A nanobody against an archaeal cold-shock domain protein

The target was a cold-shock domain (CSD) protein from Candidatus Bathyarchaeota, possibly one domain of a longer chain.

Target sequence: MEVRGPLKGTVKRWLTGRGYGFIEPDEGEKEVFVHHSEIGGLYELKEGQRVEFEVQSTYRGPRAVNVKLEE

Starting nanobody, numbered sequentially rather than by an antibody scheme: QVQLQESGGGLVQAGGSLRLSCAASGNTSSILETGWYRQAPGKERELVASITFDGITAYADSVKGRFTISRDNAKNTVYLQMNSLKPEDTAVYYCAAVTFFSGSISLYGPEFYKYWGQGTQVTVSS

A model of the two together, with the target as the first chain:
Amino acid sequence: MEVRGPLKGTVKRWLTGRGYGFIEPDEGEKEVFVHHSEIGGLYELKEGQRVEFEVQSTYRGPRAVNVKLEE
Amino acid sequence: QVQLQESGGGLVQAGGSLRLSCAASGNTSSILETGWYRQAPGKERELVASITFDGITAYADSVKGRFTISRDNAKNTVYLQMNSLKPEDTAVYYCAAVTFFSGSISLYGPEFYKYWGQGTQVTVSS
């Protein structure tokens, strides 16, 4: 699987009851799906948080992986 | 590139049951979430139930305990089992989906879902 990054972006939304959200990358036009399994030691993300991440192409589509707070 | 087709609607007496089916075709592996919405005459569409690609379900309070959403991945079909039906459940029921490839997504209400079926009528008589 191809992985692009690291990239930086801002959490656009986190859907706590569903366990996923979307990151708006600083570069590019499309929001990237992020699953709670990819946020490491974070419990959840919040709208507006700055993150560093990679984009993995999967059979389902692109997703953010290795997500870390930028601060 | 996802097409959705609902089936299973009809006329049923109060207290009865129906099972709706939402068959998906096209790039079905890319579906992130499938939901059932309903719209009664003169009202806005409202979410009834949803299921995520990894199996997390959610229900409207008005249907909890009566309706069950489920998925058969081998058939690419999402079901809505509707039990203990009431006249208030009368509406057109729509299947809707969002994919991992959606670029600009409204994260609220029915605009979250990019793909919709044509709808199936459910009528519950007293």

Nothing was measured at the bench: all structures and outcomes described here are computed predictions.

The first trial introduced Ser29Tyr/Phe100Val into the nanobody's CDR1 and CDR3 loops. The starting design, which served as the parent, could not be placed reliably on the target, so neither old residue had known partners. The variant ranked worse. Its placement was also uncertain, leaving no structural explanation.

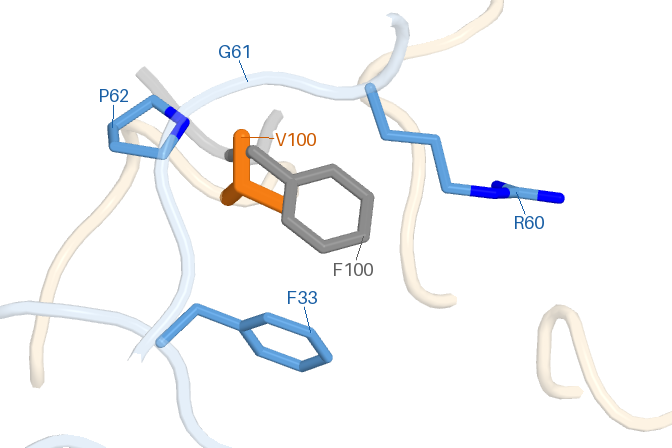
Phe100Val, with the old side chain in gray, the new one in orange, and target residues Phe33, Arg60, Gly61 and Pro62 in blue. In every panel, a dashed line is a polar contact in that particular model; the text counts only contacts that most of the models share.

Trial 2 made Phe100Tyr alone, adding a hydroxyl to a ring with no established contacts. Predicted binding was weaker. The model again settled on no pose, so the cost of the hydroxyl could not be traced.

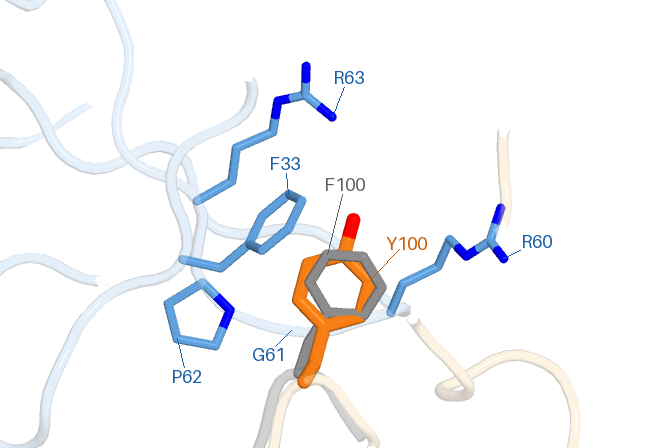
Phe100Tyr with target residues Phe33 and Arg60 to Arg63.

In trial 3, Phe53His put a smaller, more polar ring in CDR2, where the phenylalanine's partners were likewise unknown. This variant underperformed in silico and gave no dependable complex to interpret.

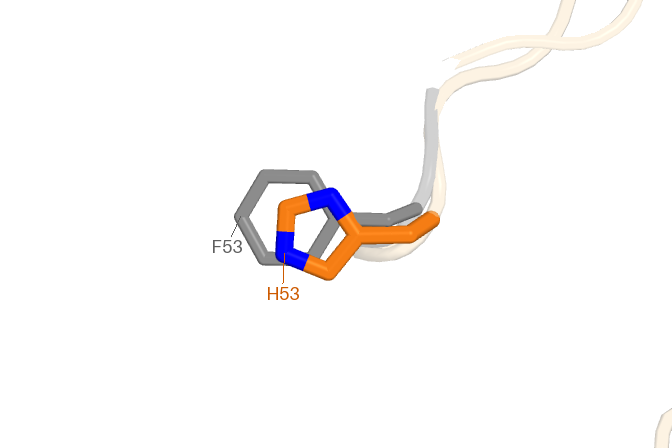
Phe53His, with the parent laid onto the variant's pose and no target residue near enough to draw.

Trial 4, Phe100Glu/Ile105Phe, exchanged two hydrophobic CDR3 residues, neither with known contacts, for an acid and an aromatic ring. The pair was inferior by the score. The pose remained unresolved, and the starting design stayed the parent.

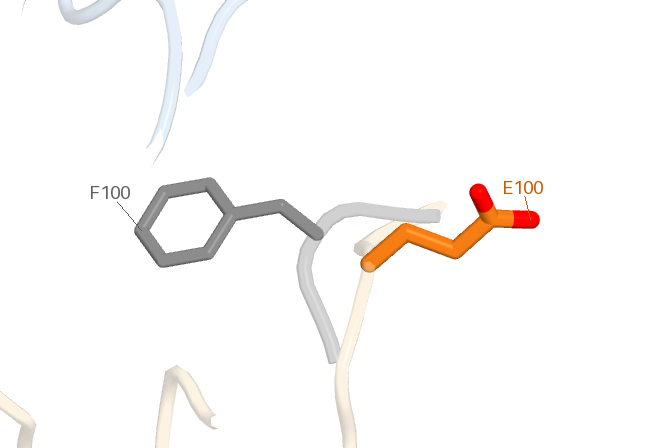
Phe100Glu, with the parent laid onto the variant's pose and no target residue in range.

Trial 5 used Ile105Ala to trim that same isoleucine to a methyl group. Predicted affinity was far higher, and the variant became the parent. The nanobody now adopted a credible pose, although Ala105 itself made no consistent contact with the target. The gain therefore probably came from removing bulk that had kept CDR3 from settling against the surface.

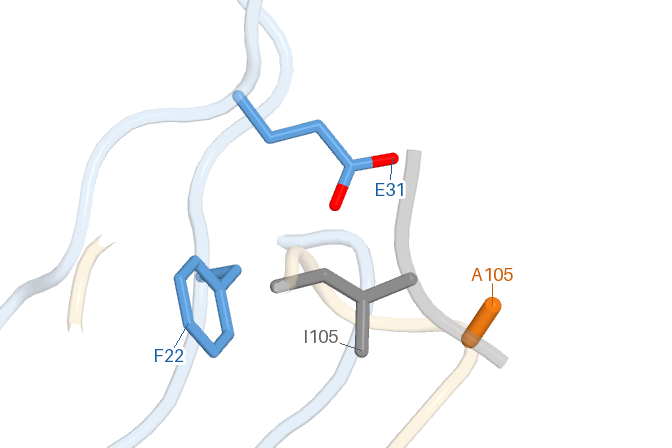
Ile105Ala with target residues Phe22 and Glu31.

Trial 6 combined Ala58Val/Tyr108Thr. Ala58, in CDR2, had no regular partner, while Tyr108, in CDR3, lay against the target's Arg13. The combination outperformed the parent in silico and was carried forward. Val58 reached the target's Arg18, whereas Thr108 only grazed Arg13. Added packing on the arginine may have helped, as may the removal of a bulky ring, but the two effects were not separated.

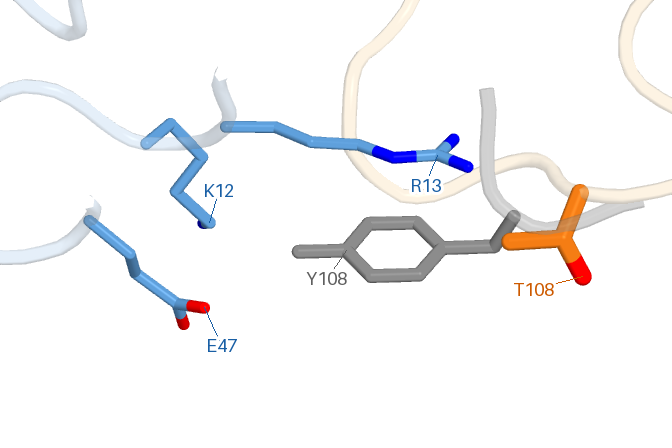
Tyr108Thr with target residues Lys12, Arg13 and Glu47.

The mutations in trial 7 were Val58Ile/Phe100Leu. Val58 rested on the target's Arg18, and Phe100 on its Phe33 and Arg60. The variant ranked far worse. Both new residues kept those partners, and Leu100 also reached target Gly61. Elsewhere, however, the nanobody's Asp54 lost its packing on target His35, and Ala105 lost the packing it had by then acquired on target Lys12 and Arg13. A flat ring may suit a phenyl and a guanidinium neighbour better than leucine does, though Ile58 could also have disturbed the fit.

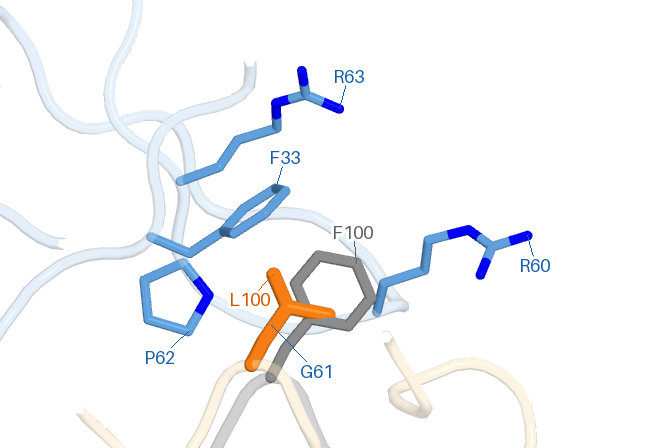
Phe100Leu with target residues Phe33 and Arg60 to Arg63.

Trial 8 tested Asp54Thr/Phe112Gly. In CDR2, Asp54 packed against the target's His35 and hydrogen-bonded to it; in CDR3, Phe112 covered the target's Tyr20 and Phe22. Predicted binding was much weaker. Thr54 scarcely met His35, and Gly112 made no lasting contact. The nanobody's Phe53 also left His35, and Ala105 left target Lys12 and Arg13. New packing by its Leu32 and Ser104 around target Phe22 apparently could not make up for losing both a polar anchor and an aromatic one.

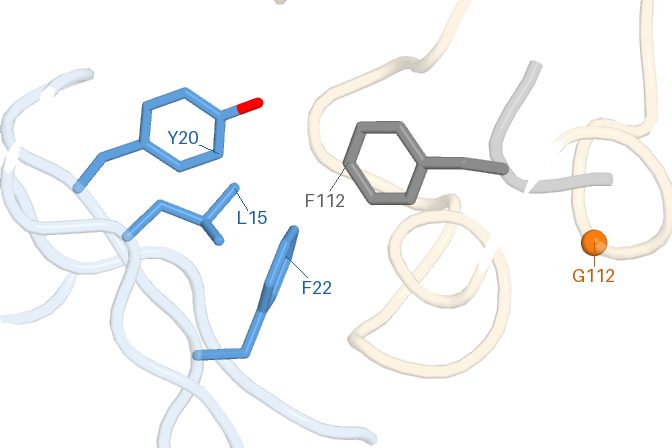
Phe112Gly with target residues Leu15, Tyr20 and Phe22.

Trial 9 made Gly103Ala/Phe112Tyr, both in CDR3. Gly103 only brushed the target's Phe22 and Glu31, while Phe112 lay on its Tyr20 and Phe22. The variant was superior by the score and became the parent. Ala103 now packed against Phe22, and Tyr112 against target Leu15 and Tyr20, with a hydrogen bond to the latter. The nanobody's Phe101 moved from target Pro62 to Arg60, and its Ser50 and Val58 lost their contacts with target Arg18. The mutations may have been complementary, with the methyl group covering Phe22 as the ring took up a hydrogen-bonded position nearby.

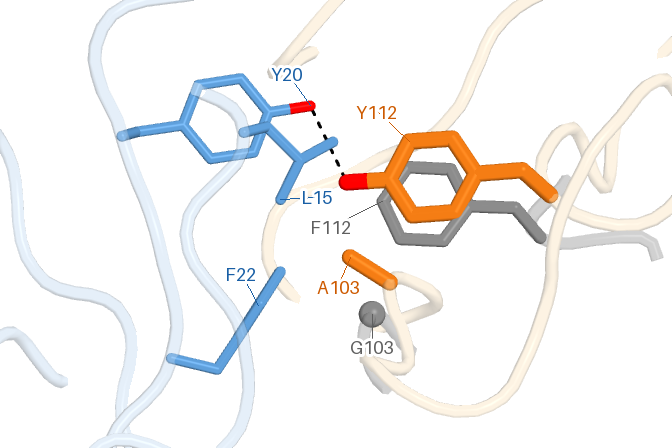
Gly103Ala/Phe112Tyr with target residues Leu15, Tyr20 and Phe22.

In trial 10, Asp54Tyr/Phe100Leu replaced the aspartate bonded to the target's His35 and the ring lying on its Phe33 and Arg60. Predicted affinity was far lower. No reliable pose survived, so the damage could not be assigned to either mutation, although both altered residues that had been in direct contact.

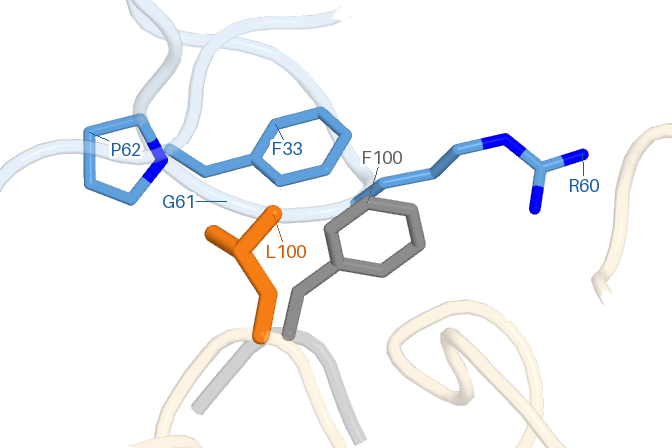
Phe100Leu with target residues Phe33, Arg60, Gly61 and Pro62.

Trial 11 made the single mutation Tyr112Val, at the residue that packed on the target's Leu15 and Tyr20 and hydrogen-bonded to Tyr20. It underperformed by a wide margin in silico. The model could no longer place the nanobody with confidence. Valine is hydrophobic, but it lacks the reach, flat face and hydroxyl of tyrosine, which suggested that hydrophobicity alone was not enough here.

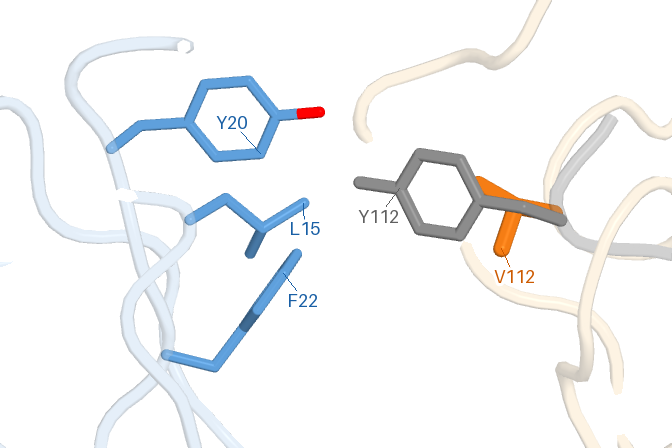
Tyr112Val, laid onto the parent's pose, with target residues Leu15, Tyr20 and Phe22.

Trial 12, Ser102Thr, added a methyl group to a CDR3 residue that had no steady partner on the target. The variant ranked better and was adopted as the parent. Thr102 had no such partner either, so contacts did not explain the gain. A beta-branched residue might have steadied the loop between the nanobody's Phe101 and Ala103.

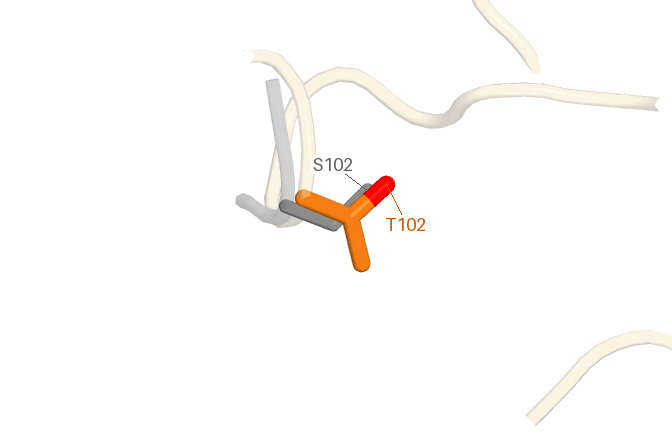
Ser102Thr, with no target residue close enough to draw.

Trial 13, Ala103Gly/Tyr112Phe, restored the starting residues at two positions. Ala103 had been packing on the target's Phe22, and Tyr112 on its Leu15 and Tyr20, with a hydrogen bond to Tyr20. The result was far inferior by the score. Gly103 made only glancing contact with target Phe22 and Glu31, and Phe112 returned to Tyr20 and Phe22 without the hydrogen bond. The nanobody's Phe101 slid from target Arg60 to Gly61 and Pro62, and its Ser29 met target Tyr59. This supported the value of the alanine and tyrosine as a pair, without showing which mattered more.

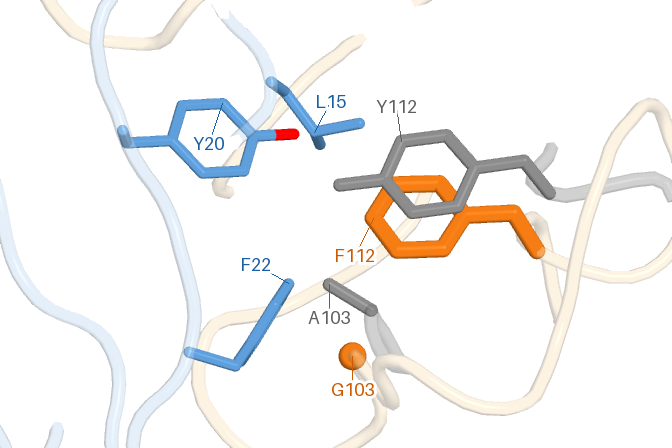
Ala103Gly/Tyr112Phe with target residues Leu15, Tyr20 and Phe22.

Trial 14 paired Ala105His/Tyr112Val. In the parent, Ala105 nestled against the target's Lys12, Arg13 and Phe22, its backbone hydrogen-bonded to Glu31, while Tyr112 held the target's Leu15 and Tyr20. Predicted binding was far weaker. His105 found no stable contact, and Val112 only skimmed target Arg13 and Phe22. Among other shifts, the nanobody's Leu107 lost a backbone hydrogen bond to Arg13, and Asp54 lost its packing on target His35. Histidine may have been too large for the site, but Tyr112Val had already been very costly in silico by itself.

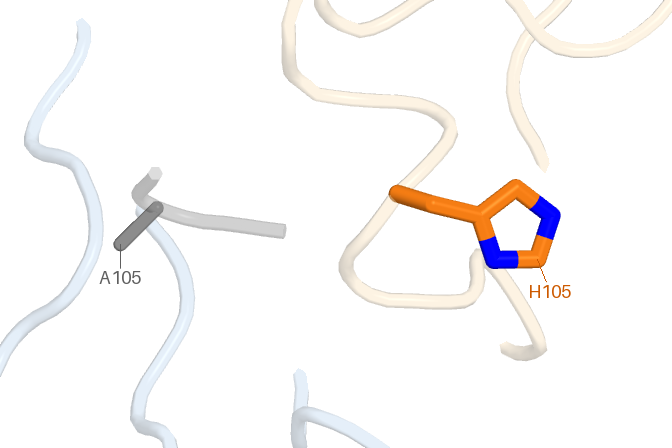
Ala105His, with the parent laid onto the variant's pose and no target residue near enough to draw.

Trial 15 made Leu32Met in CDR1, where the leucine sat against the target's Tyr20 and Phe33. Predicted affinity was lower. Met32 kept both partners and also reached target Phe22, so the contacts alone did not account for the decline. The more flexible methionine may have paid a greater price for being held in place.

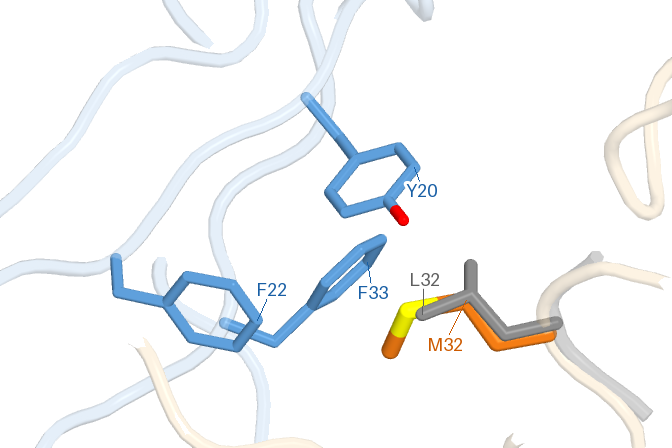
Leu32Met with target residues Tyr20, Phe22 and Phe33.

In trial 16, Ala105Val enlarged the residue tucked against the target's Lys12, Arg13 and Phe22 and bonded through its backbone to Glu31. This design ranked far worse. Val105 packed on Lys12, Arg13 and Glu31, but both the backbone hydrogen bond and the Phe22 contact were gone. The nanobody's Tyr112 also lost target Leu15, while Phe101 picked up target Gly61. The branched side chain probably pushed the loop out of position, in keeping with the earlier benefit of removing isoleucine.

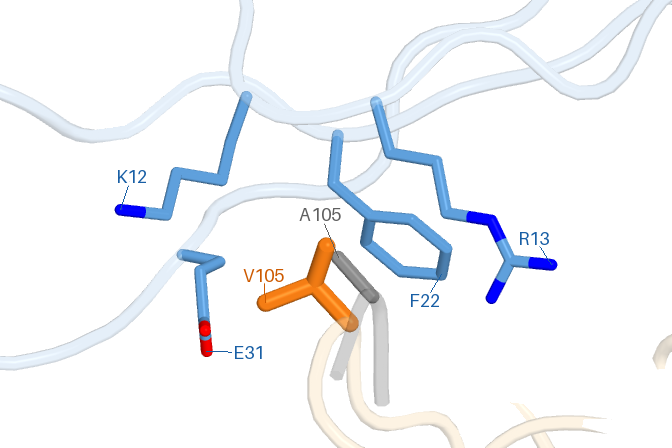
Ala105Val with target residues Lys12, Arg13, Phe22 and Glu31.

Trial 17 tested Asp54Val alone, at the residue that packed against and hydrogen-bonded to the target's His35. The variant heavily underperformed the parent in silico. Val54 hardly reached the histidine, and its side chain could not form a hydrogen bond. The carboxylate thus seemed to supply a polar interaction that a nonpolar group of similar size could not replace.

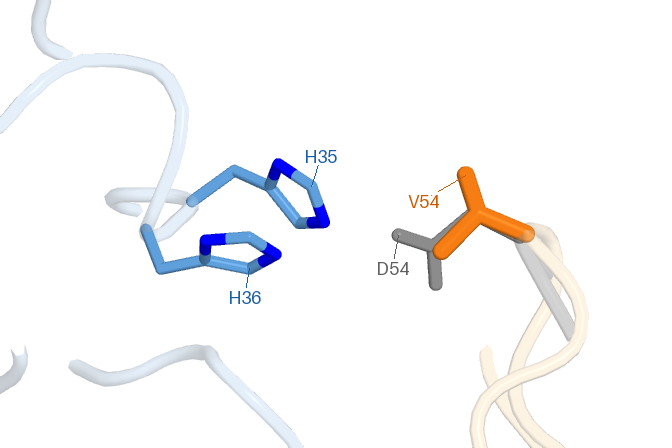
Asp54Val with target residues His35 and His36.

Trial 18 introduced Phe101Gly/Ala105Ile. Phe101 lay on the target's Arg60, and Ala105 occupied its niche by the target's Lys12, Arg13, Phe22 and Glu31. Predicted binding was much weaker. The pose became uncertain, as it had been in the starting design, which also carried Ile105. Renewed crowding was a plausible cause, although the loss of the Phe101 ring may have contributed.

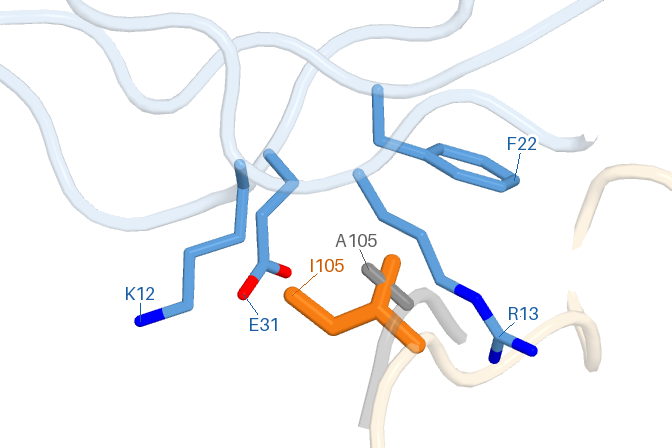
Ala105Ile with target residues Lys12, Arg13, Phe22 and Glu31.

The best design overall was the parent established in trial 12, carrying Ala58Val/Ser102Thr/Gly103Ala/Ile105Ala/Tyr108Thr/Phe112Tyr. It ranked far better than the starting nanobody, and its interface was predicted with confidence.

Final sequence: QVQLQESGGGLVQAGGSLRLSCAASGNTSSILETGWYRQAPGKERELVASITFDGITVYADSVKGRFTISRDNAKNTVYLQMNSLKPEDTAVYYCAAVTFFTASASLTGPEYYKYWGQGTQVTVSS

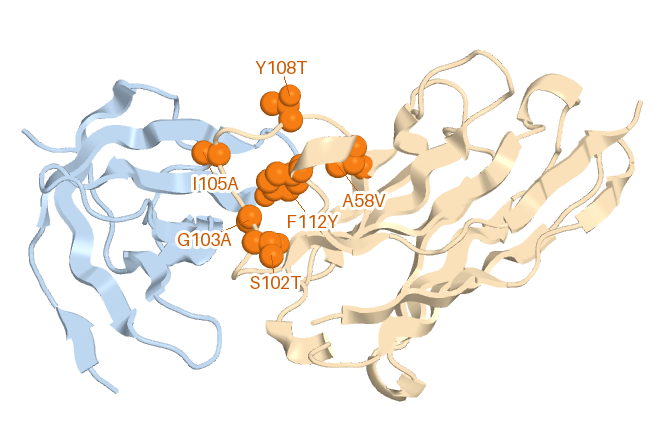
The final complex, with the target in pale blue, the nanobody in pale orange and the side chains that differ from the start as orange spheres.

Taken together, the predictions favored a nanobody that covered the target's exposed aromatic residues, Tyr20, Phe22 and Phe33, with closely fitted side chains. Binder position 105 did best as alanine, small enough to lie against target Lys12, Arg13 and Phe22 while its backbone bonded to Glu31; the backbone of nearby Leu107 bonded to Arg13. The preferred pairing at binder positions 103 and 112 was alanine on target Phe22 and tyrosine on target Leu15 and Tyr20. Position 54 favored aspartate as a hydrogen-bond partner for target His35, and position 32 favored leucine over methionine against target Tyr20 and Phe33.

Phenylalanines at binder positions 53, 100 and 101 covered target Phe33, His35 and Arg60, and no variant replacing one ranked better, though the evidence came from paired mutations or uncertain poses. Target Arg18 formed a salt bridge with the binder's Glu33 and packed against its Thr52, Ile56 and Val58; the first three of these binder residues were never varied. Threonine was favored at binder position 102 and accepted at 108, with little direct contact.

The changes to avoid, according to the predictions, were added bulk at binder position 105, loss of the ring at 112 and loss of the carboxylate at 54. Touching more target residues was no guarantee of stronger predicted binding, and small side chains that let CDR3 sit close appeared to matter as much as large ones that covered the surface.